# Fitting an antibody to a Catellatospora cupin

An arginine on a loop of the target, a cupin domain-containing protein from Catellatospora, meets both an acidic side chain and aromatic rings of the starting antibody Fv. None of these antibodies has been made or assayed; structures and binding effects alike are computed.

Target sequence: MGELNPAQTVIRLPDQIAWQAPPDAPPRSVEMATLAGSEDADGIYLVLMKWYPGFMSAPHLYRTDRLCVVLSGVWWCNSGPDFDPDRAVAAYPNSYVRRVAGTPHYDGARPDALEPAVIAISGLGPVEQQWVDPSQPRLRRV

Starting design: VH: QVQLVQSGAEVRKPGASVKVSCKASGDTISFYAISWVRQAPGQGLEWMGGIVPKFGITNYAQAFQGRVTITANESTSTAYMELSSLRSEDTAIYYCARHRSGYRGLAYWGAGTLVTVSS VL: DIQMTQSPSTLSASIGDRVTITCRASEGVAIYVAWYQQKPGKAPKLLIYKASILKSGAPSRFSGSGSGTDFTLTISSLQPDDFATYYCQQNYSASLTFGGGTKLEIK

Here is the predicted structure of the unmutated complex.
């Protein structure tokens, strides 16, 4: 088996990806993994996001663009400030989704999904995010 | 780089209202929530309420519900806090503050506006 | 509204001391607690957010810890510039409630 110089090439195999859930999230609801950079710092970041069946984000917006590619499962996406998950649009594997800066949106996985939705997300940090209505639940069971 | 410039000191009699302004420079206010926080002489910080200007959504502390009205004007990048039915214990410095991102606390603060309520 | 109970209300300490300030939430707030430093006549200054993340430019002697309901701010070796009042704040809910404050005074 060959070895690569990590100063020249960095490989992270699927079982080496460090998934983390938000501290306030139910088990198996949403997880993230940072592959490159940091969402808290200047510069390019690359993260993975995993949505388990039956969970979606509340409407929110970012100050900067988020460029997304669906890697597996089906990612259900909607736009606008009002939570209406029945009108969300399916993004299948290999779909590109741009979250346009300053526009409200939400997304996740349906309860009848057969597998989690996994999405690669990149953009320029720092990521600045605002909930449309901070008084409402931020992670929604659907 | 964001600066929050507040209106000047106010003196009011009990029972009156006061309206304090907070103008943002260096960035627009429409994206970020703006909070109002007061501090009576020798006392701690008290969150009064906030607004998400782009959507006009307000949240108020239970203690101020019914007496405080928070508004924003996006075209002038200015937020407002109006406190009605003033009492002597409303004498305080009133700060506006803005967070950089949802979970990152209040990173940007105005210098404060002294409101004095006396007969 | 979520209550934040901060202790002690006043703390006397000497330069070089390790100082610990605590804050308790009336219900779970996960890690969403911020800490502020305020000097007389000045607006508060954010030091720590998400319980443990030091704001860029804040001195490394400040650290935070905790989750759920119990949170701690620590100054590892007190400096003259650290004599101030400190506040915790939860930003888990839309009501961003503060603790009552801890005045840190020179012994």
């Amino acid at each position: 088996m060959g070895e690569l110089n990590p100063a020249q090439t960095v490989i992270r195999l699927p079982d080496q990806i460090a998934w983390q859930a938000p501290p306030d999230a139910p088990p198996r609801s949403v997880e993230m993994a940072t592959l490159a950079g940091s969402e808290d710092a200047d510069g390019i970041y690359l993260v993975l996001m995993k949505w388990y069946p039956g969970f979606m984000s509340a409407p929110h917006l970012y100050r900067t663009d988020r460029l997304c590619v669906v890697l597996s499962g089906v990612w259900w996406c909607n736009s606008g400030p009002d939570f209406d998950p029945d009108r969300a649009v399916a993004a299948y594997p290999n779909s590109y989704v741009r979250r346009v800066a300053g526009t409200p949106h939400y997304d996740g996985a349906r309860p009848d999904a057969l597998e989690p939705a996994v999405i690669a997300i990149s953009g320029l940090g720092p990521v600045e995010q605002q909930w449309v209505d901070p008084s409402q639940p931020r992670l929604r069971r659907v | 780089q964001v600066q929050l410039v507040q209106s000047g000191a106010e003196v009011r009699k009990p029972g009156a209202s006061v309206k304090v302004s907070c103008k943002a420079s260096g960035d627009t206010i429409s994206f970020y929530a703006i909070s109002w926080v007061r501090q009576a002489p020798g006392q701690g910080l008290e969150w009064m309420g906030g607004i998400v200007p782009k959507f006009g959504i307000t949240n108020y502390a239970q203690a101020f519900q019914g007496r405080v009205t928070i508004t924003a004007n996006e075209s002038t990048s200015t937020a407002y806090m109006e406190l009605s039915s003033l009492r002597s214990e409303d004498t305080a410095i009133y700060y506006c503050a803005r967070h950089r991102s949802g979970y990152r606390g209040l990173a940007y603060w105005g210098a404060g506006t002294l409101v004095t309520v006396s007969s | 509204d979520i209550q934040m109970t901060q202790s002690p209300s006043t703390l006397s300490a000497s330069i070089g001391d390790r100082v610990t300030i605590t804050c308790r939430a009336s219900e779970g707030v996960a890690i969403y607690v911020a800490w502020y430093q305020q000097k007389p006549g000045k607006a508060p200054k954010l030091l720590i957010y998400k319980a443990s993340i030091l704001k860029s430019g804040a001195p490394s002697r400040f650290s935070g810890s905790g989750s759920g309901t119990d949170f701690t701010l620590t100054i590892s070796s007190l400096q003259p510039d650290d004599f101030a009042t400190y506040y915790c704040q939860q930003n888990y809910s839309a009501s961003l409630t503060f603790g009552g404050g801890t005045k840190l005074e020179i012994k």

Numbering is sequential along each chain. Antibody residues are marked heavy or light, and all others belong to the target. Each variant is built on the best design so far, the incumbent.

## Heavy Phe55 to Trp, heavy Arg104 to Asn, light Ala94 to His

Heavy Phe55 rests against Leu61, Pro81, Pro104 and Val132, heavy Arg104 bonds to Asp40 and the Val127 backbone, and light Ala94 touches Pro134 and Ser135. Do these mutations improve predicted binding, or are they a liability?

They are a severe liability, and the antibody cannot be placed reliably. Larger rings may crowd the target's prolines, though no single mutation can be blamed.

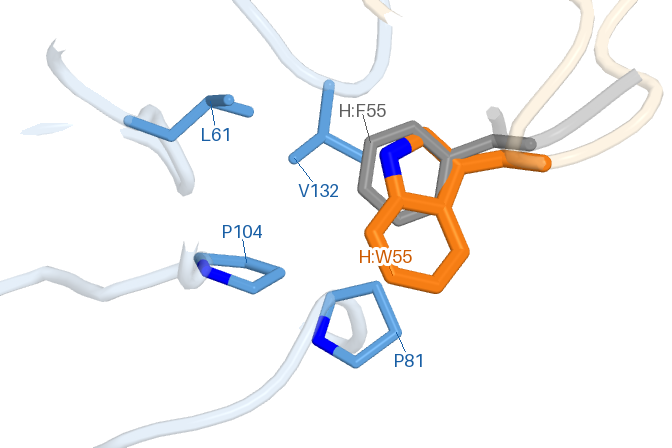
Heavy Phe55 (gray) to Trp (orange), with target Leu61, Pro81, Pro104 and Val132 in blue. The close-ups each come from a single predicted structure, whose polar contacts are dashed; the discussion ignores those that don't recur across predictions.

## Heavy Ala33 to Leu

Heavy Ala33 hydrogen-bonds through its backbone to Gln130. With leucine, is computed binding increased, decreased or unchanged?

Greatly decreased, with no dependable pose. Leucine offers the same backbone, so its bulk probably does not fit.

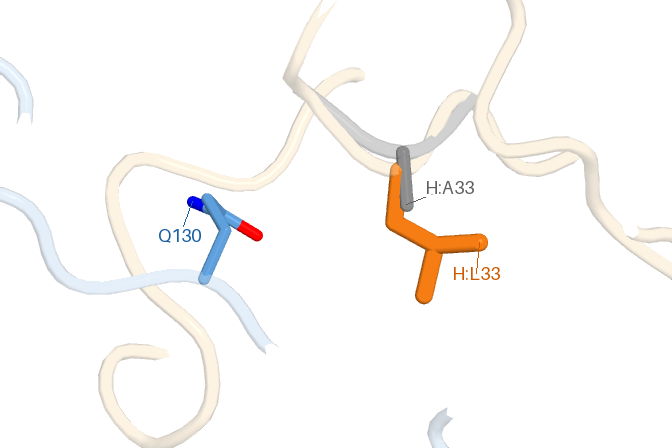
Heavy Ala33 to Leu, beside target Gln130.

## Heavy Tyr32 to Ser, light Ala94 to Ile

Heavy Tyr32 packs against and hydrogen-bonds to Arg63 and Glu128, while light Ala94 meets Pro134 and Ser135. Might this variant be expected to bind more poorly?

Yes, far poorer binding is expected, and its contacts are uncertain. Losing the ring, crowding Pro134, or both could be responsible.

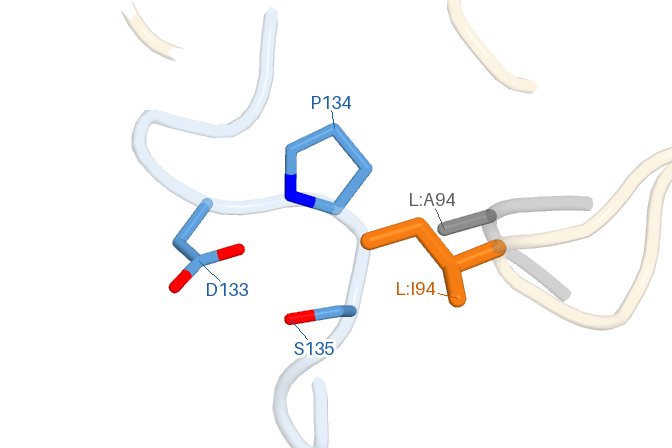
Light Ala94 to Ile, laid onto the earlier pose near target Asp133, Pro134 and Ser135.

## Light Ile31 to Val, light Tyr92 to Trp

Light Ile31 touches Pro23. Light Tyr92 lies against Asp24, and its backbone bonds to Arg138. If these were the only differences from the incumbent, would predicted binding remain the same?

No, it would fall sharply, and no convincing complex emerges. Both mutations look conservative, but valine may reach Pro23 less well, and tryptophan may be too broad.

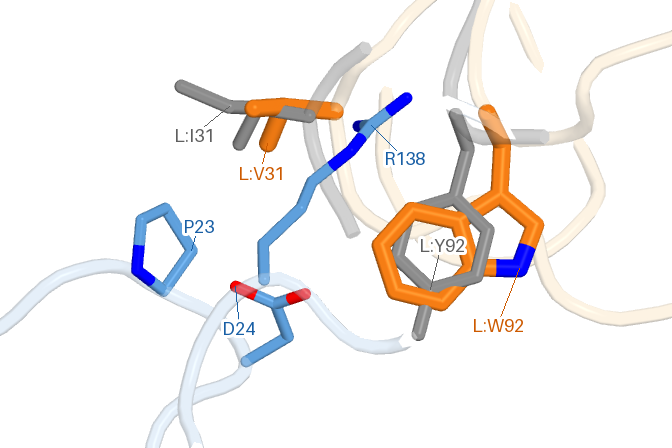
Light Tyr92 to Trp and light Ile31 to Val, with target Pro23, Asp24 and Arg138.

## Heavy Tyr32 to His

Heavy Tyr32, the partner of Arg63 and Glu128, now changes alone. Is the modelled effect on affinity positive, negative or null?

Strongly negative, leaving the pose unresolved. Histidine is also aromatic and polar, but probably lacks the reach of tyrosine's hydroxyl.

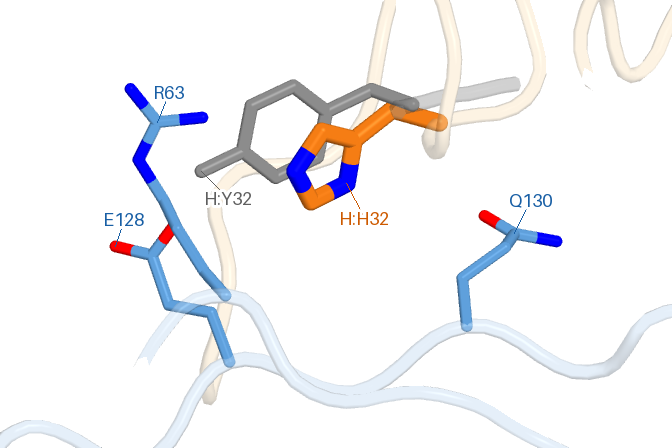
Heavy Tyr32 to His, laid onto the earlier pose with target Arg63, Glu128 and Gln130.

## Heavy Phe31 to Leu, light Tyr32 to Glu, light Asn91 to Gln

Heavy Phe31 covers Leu61 through Arg63 and Glu128 through Gln130. Light Tyr32 hydrogen-bonds to Asp24, and light Asn91 grazes Arg138. Does this variant retain, exceed or fall short of the incumbent's predicted binding?

It falls far short, without a trustworthy pose. Repulsion between the new glutamate and Asp24 is plausible, but the effects cannot be separated.

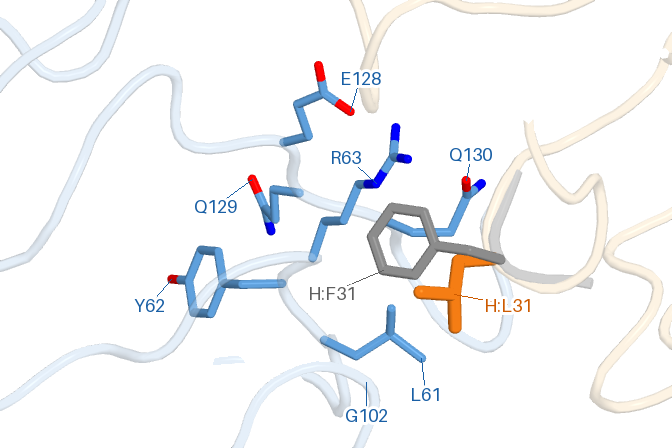
Heavy Phe31 to Leu, among target residues including Leu61, Arg63 and Glu128.

## Heavy Asp27 to Ser, heavy Tyr32 to Asn, heavy Ser101 to Asn

Heavy Asp27 forms a salt bridge with Arg63, which heavy Tyr32 also holds. Heavy Ser101 touches Glu128 and bonds to the Gln129 backbone. Are these mutations predicted to help or to be a liability?

They are a major liability, and the new contacts cannot be assigned. Losing the tyrosine may be enough, given the histidine result.

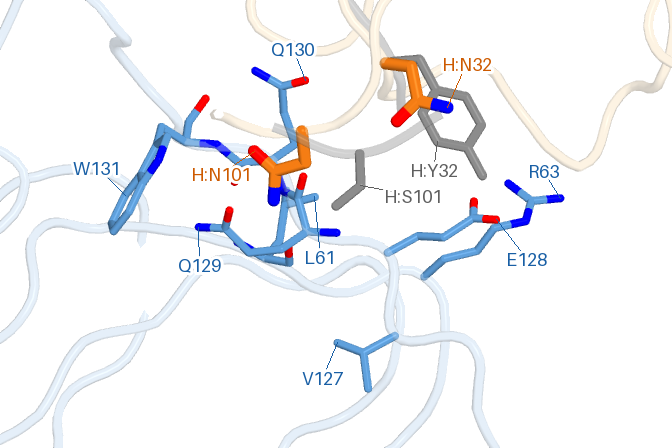
Heavy Ser101 to Asn and heavy Tyr32 to Asn, laid onto the earlier pose near target Arg63, Glu128 and Gln129.

## Heavy Phe31 to His, heavy Phe55 to Leu, heavy Ser101 to Lys

Both phenylalanines touch Leu61, and heavy Ser101 sits against Glu128 and Gln129. Is expected binding increased, decreased or unchanged?

Steeply decreased, with no settled placement. Weaker nonpolar packing around Leu61, or a long lysine in a serine's space, could explain it.

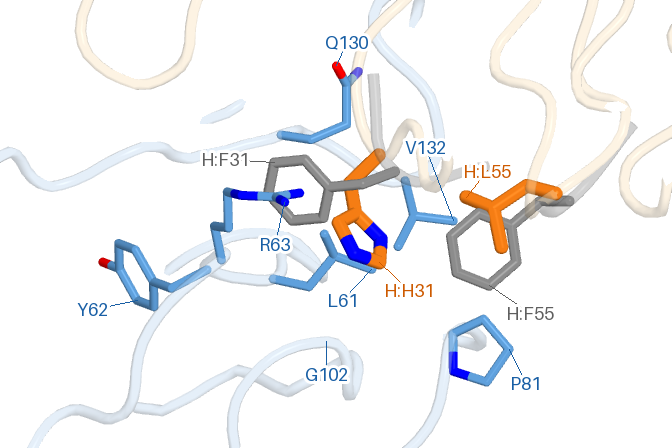
Heavy Phe31 to His and heavy Phe55 to Leu, laid onto the earlier pose near target Leu61, Arg63, Pro81 and Val132.

## Heavy Tyr103 to Leu

Heavy Tyr103, in CDR-H3, lies against Arg138 and hydrogen-bonds to it. Might leucine be expected to weaken binding?

No, it is predicted to bind far better, and this variant becomes the incumbent. Leucine still packs against Arg138 without the hydrogen bond, and heavy Arg104 loses its bond to the Val127 backbone. Leucine may suit the arginine's hydrocarbon stem better, but the contacts alone do not explain the gain.

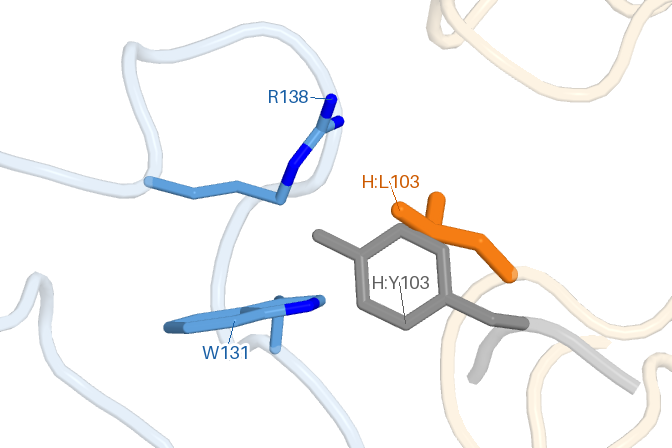
Heavy Tyr103 to Leu, with target Trp131 and Arg138.

## Heavy Phe31 to Asn, heavy Asn59 to Ser, light Ala30 to Lys

Heavy Phe31 covers the patch around Leu61. Heavy Asn59 only brushes Asp133 through Ser135, as light Ala30 does Pro23 and Asp24. With just these changes, would computed binding stay the same?

No, it would drop greatly, and the pose becomes doubtful. A small polar amide may suit Leu61 poorly, although either peripheral mutation could contribute.

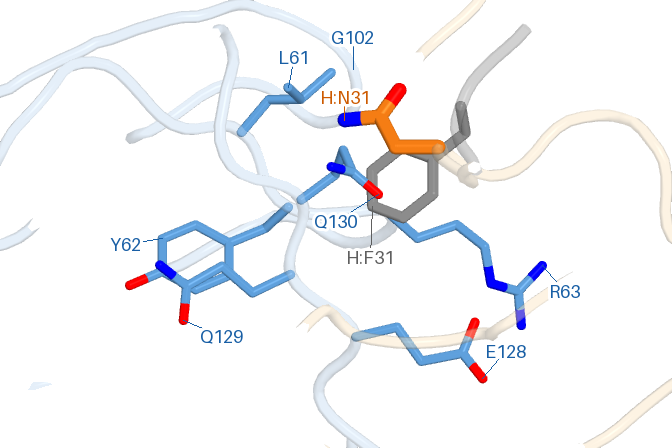
Heavy Phe31 to Asn, laid onto the earlier pose near target Leu61, Arg63 and Glu128.

## Heavy Ile57 to Thr

Heavy Ile57, in CDR-H2, leans on Asp133. Is threonine's predicted effect on affinity positive, negative or null?

Roughly null, so the incumbent stays. Threonine keeps that contact and hydrogen-bonds to the Val132 backbone. Heavy Ser101 gains packing against Gln129, but heavy Gly102 loses its backbone bond there, so the changes may cancel.

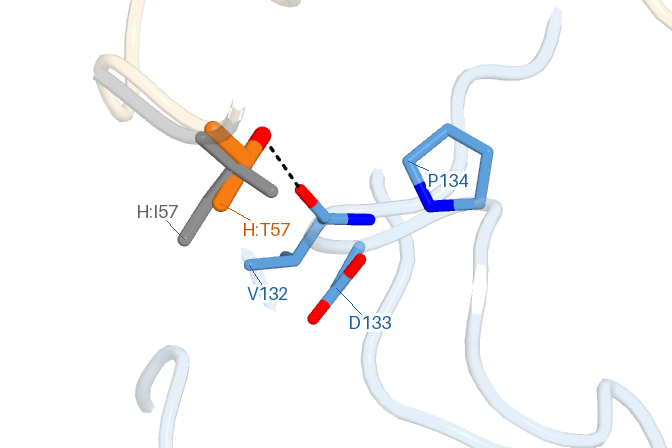
Heavy Ile57 to Thr, with target Val132, Asp133 and Pro134.

## Heavy Phe31 to Leu, heavy His99 to Glu, heavy Gly102 to Ala

Heavy Phe31 spans the Leu61 and Glu128 segments, heavy His99 has no lasting target contact, and heavy Gly102 pairs backbone to backbone with Gln129. Does modelled binding match, exceed or fall short of the incumbent's?

It exceeds it, and all three mutations carry forward. Leucine touches only Leu61 and Arg63, glutamate makes no steady contact, and alanine keeps the backbone bond. Contacts do not explain the improvement; alanine or glutamate might steady CDR-H3, but neither is tried alone.

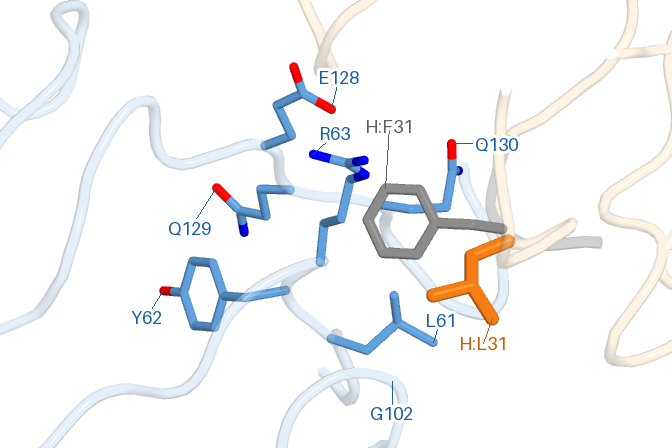
Heavy Phe31 to Leu, with target residues including Leu61, Arg63 and Gln129.

## Heavy Ile57 to Thr, heavy Arg104 to Tyr

Heavy Ile57 touches Asp133, and heavy Arg104 forms a salt bridge with Asp40. Does this pair improve predicted binding, or is it a liability?

It improves it, giving a new incumbent. Threonine again bonds to the Val132 backbone, while tyrosine packs against and hydrogen-bonds to Asp40. Heavy Arg100 takes over the salt bridge, and heavy Val52 gains contact with Gln130. Threonine's earlier neutrality points toward the rearrangement around Asp40, though the background has since changed.

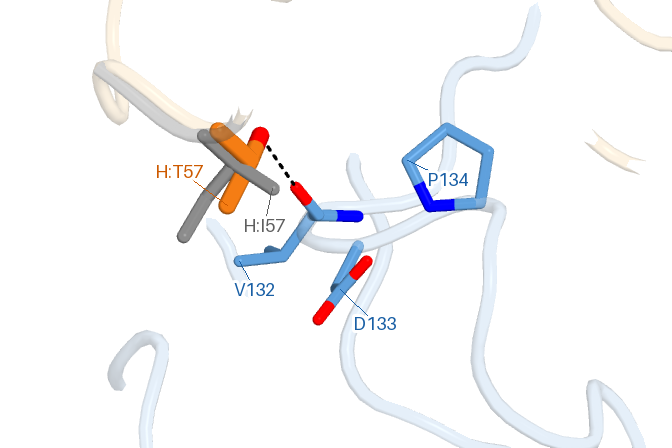
Heavy Ile57 to Thr, beside target Val132, Asp133 and Pro134.

## Heavy Leu31 to Phe

Heavy Leu31 now touches target Leu61 and Gly102. With the ring restored, is computed binding increased, decreased or unchanged?

Essentially unchanged, so leucine stays. Phenylalanine touches the same residues, while heavy Ala33 loses its bond to Gln130. Either nonpolar side chain seems adequate, suggesting that leucine was not the main source of the earlier gain.

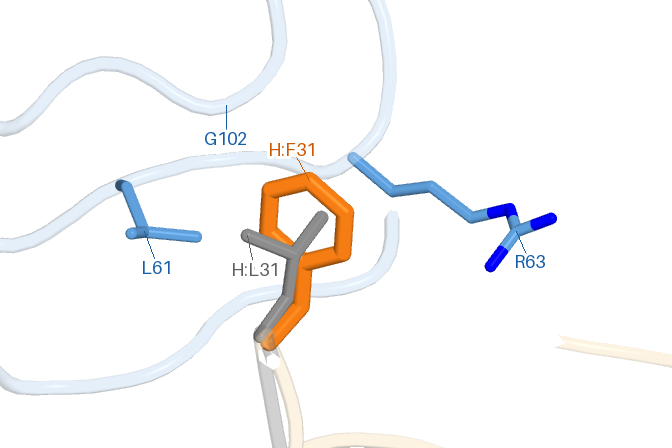
Heavy Leu31 to Phe, with target Leu61, Arg63 and Gly102.

## Heavy Phe55 to Arg, heavy Arg100 to Lys, light Tyr32 to Trp

Heavy Phe55 sits among Leu61, Pro81, Pro104 and Val132. Heavy Arg100 pairs with Asp40 and touches Glu128, and light Tyr32 bonds to Asp24. Might this variant be expected to bind more poorly?

Yes, much poorer binding is expected, with no credible pose. A charge in the nonpolar patch is a likely cause, though the other mutations may disturb bonds to the aspartates.

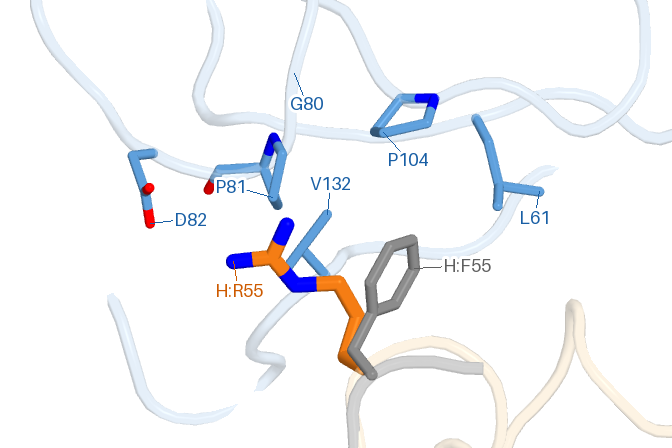
Heavy Phe55 to Arg, laid onto the earlier pose near target Leu61, Pro81, Pro104 and Val132.

## What this target wants

The best design, predicted to bind far better than the start, changes only the heavy chain: Phe31 to Leu, Ile57 to Thr, His99 to Glu, Gly102 to Ala, Tyr103 to Leu and Arg104 to Tyr. Its interface is modelled with confidence.

Final design: VH: QVQLVQSGAEVRKPGASVKVSCKASGDTISLYAISWVRQAPGQGLEWMGGIVPKFGTTNYAQAFQGRVTITANESTSTAYMELSSLRSEDTAIYYCARERSALYGLAYWGAGTLVTVSS VL: DIQMTQSPSTLSASIGDRVTITCRASEGVAIYVAWYQQKPGKAPKLLIYKASILKSGAPSRFSGSGSGTDFTLTISSLQPDDFATYYCQQNYSASLTFGGGTKLEIK

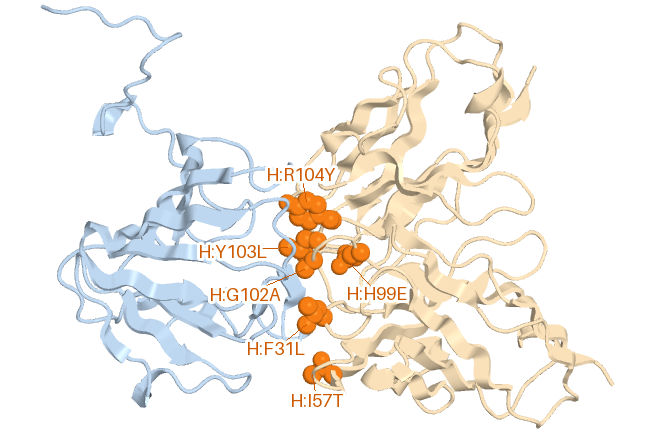
The final complex, with the target pale blue, the antibody pale orange and changed side chains as orange spheres.

The predictions favor nonpolar side chains around Leu61: leucine or phenylalanine at heavy 31, and phenylalanine at heavy 55. Single mutations give the clearest support for tyrosine at heavy 32, a small residue at heavy 33, and leucine at heavy 103 against Arg138.

In the favored interface, heavy Asp27 pairs with Arg63, heavy Arg100 and heavy Tyr104 share Asp40, and light Tyr32 and light Tyr92 meet Asp24. Small residues at heavy 101 and 102 hold the Gln129 backbone.

The predictions discourage bulk at heavy 33 and shorter side chains at heavy 32. Combined mutations warn, less directly, against polar residues at heavy 31, charge at heavy 55 and bulk at light 94. Fit appears to matter more than adding hydrogen bonds.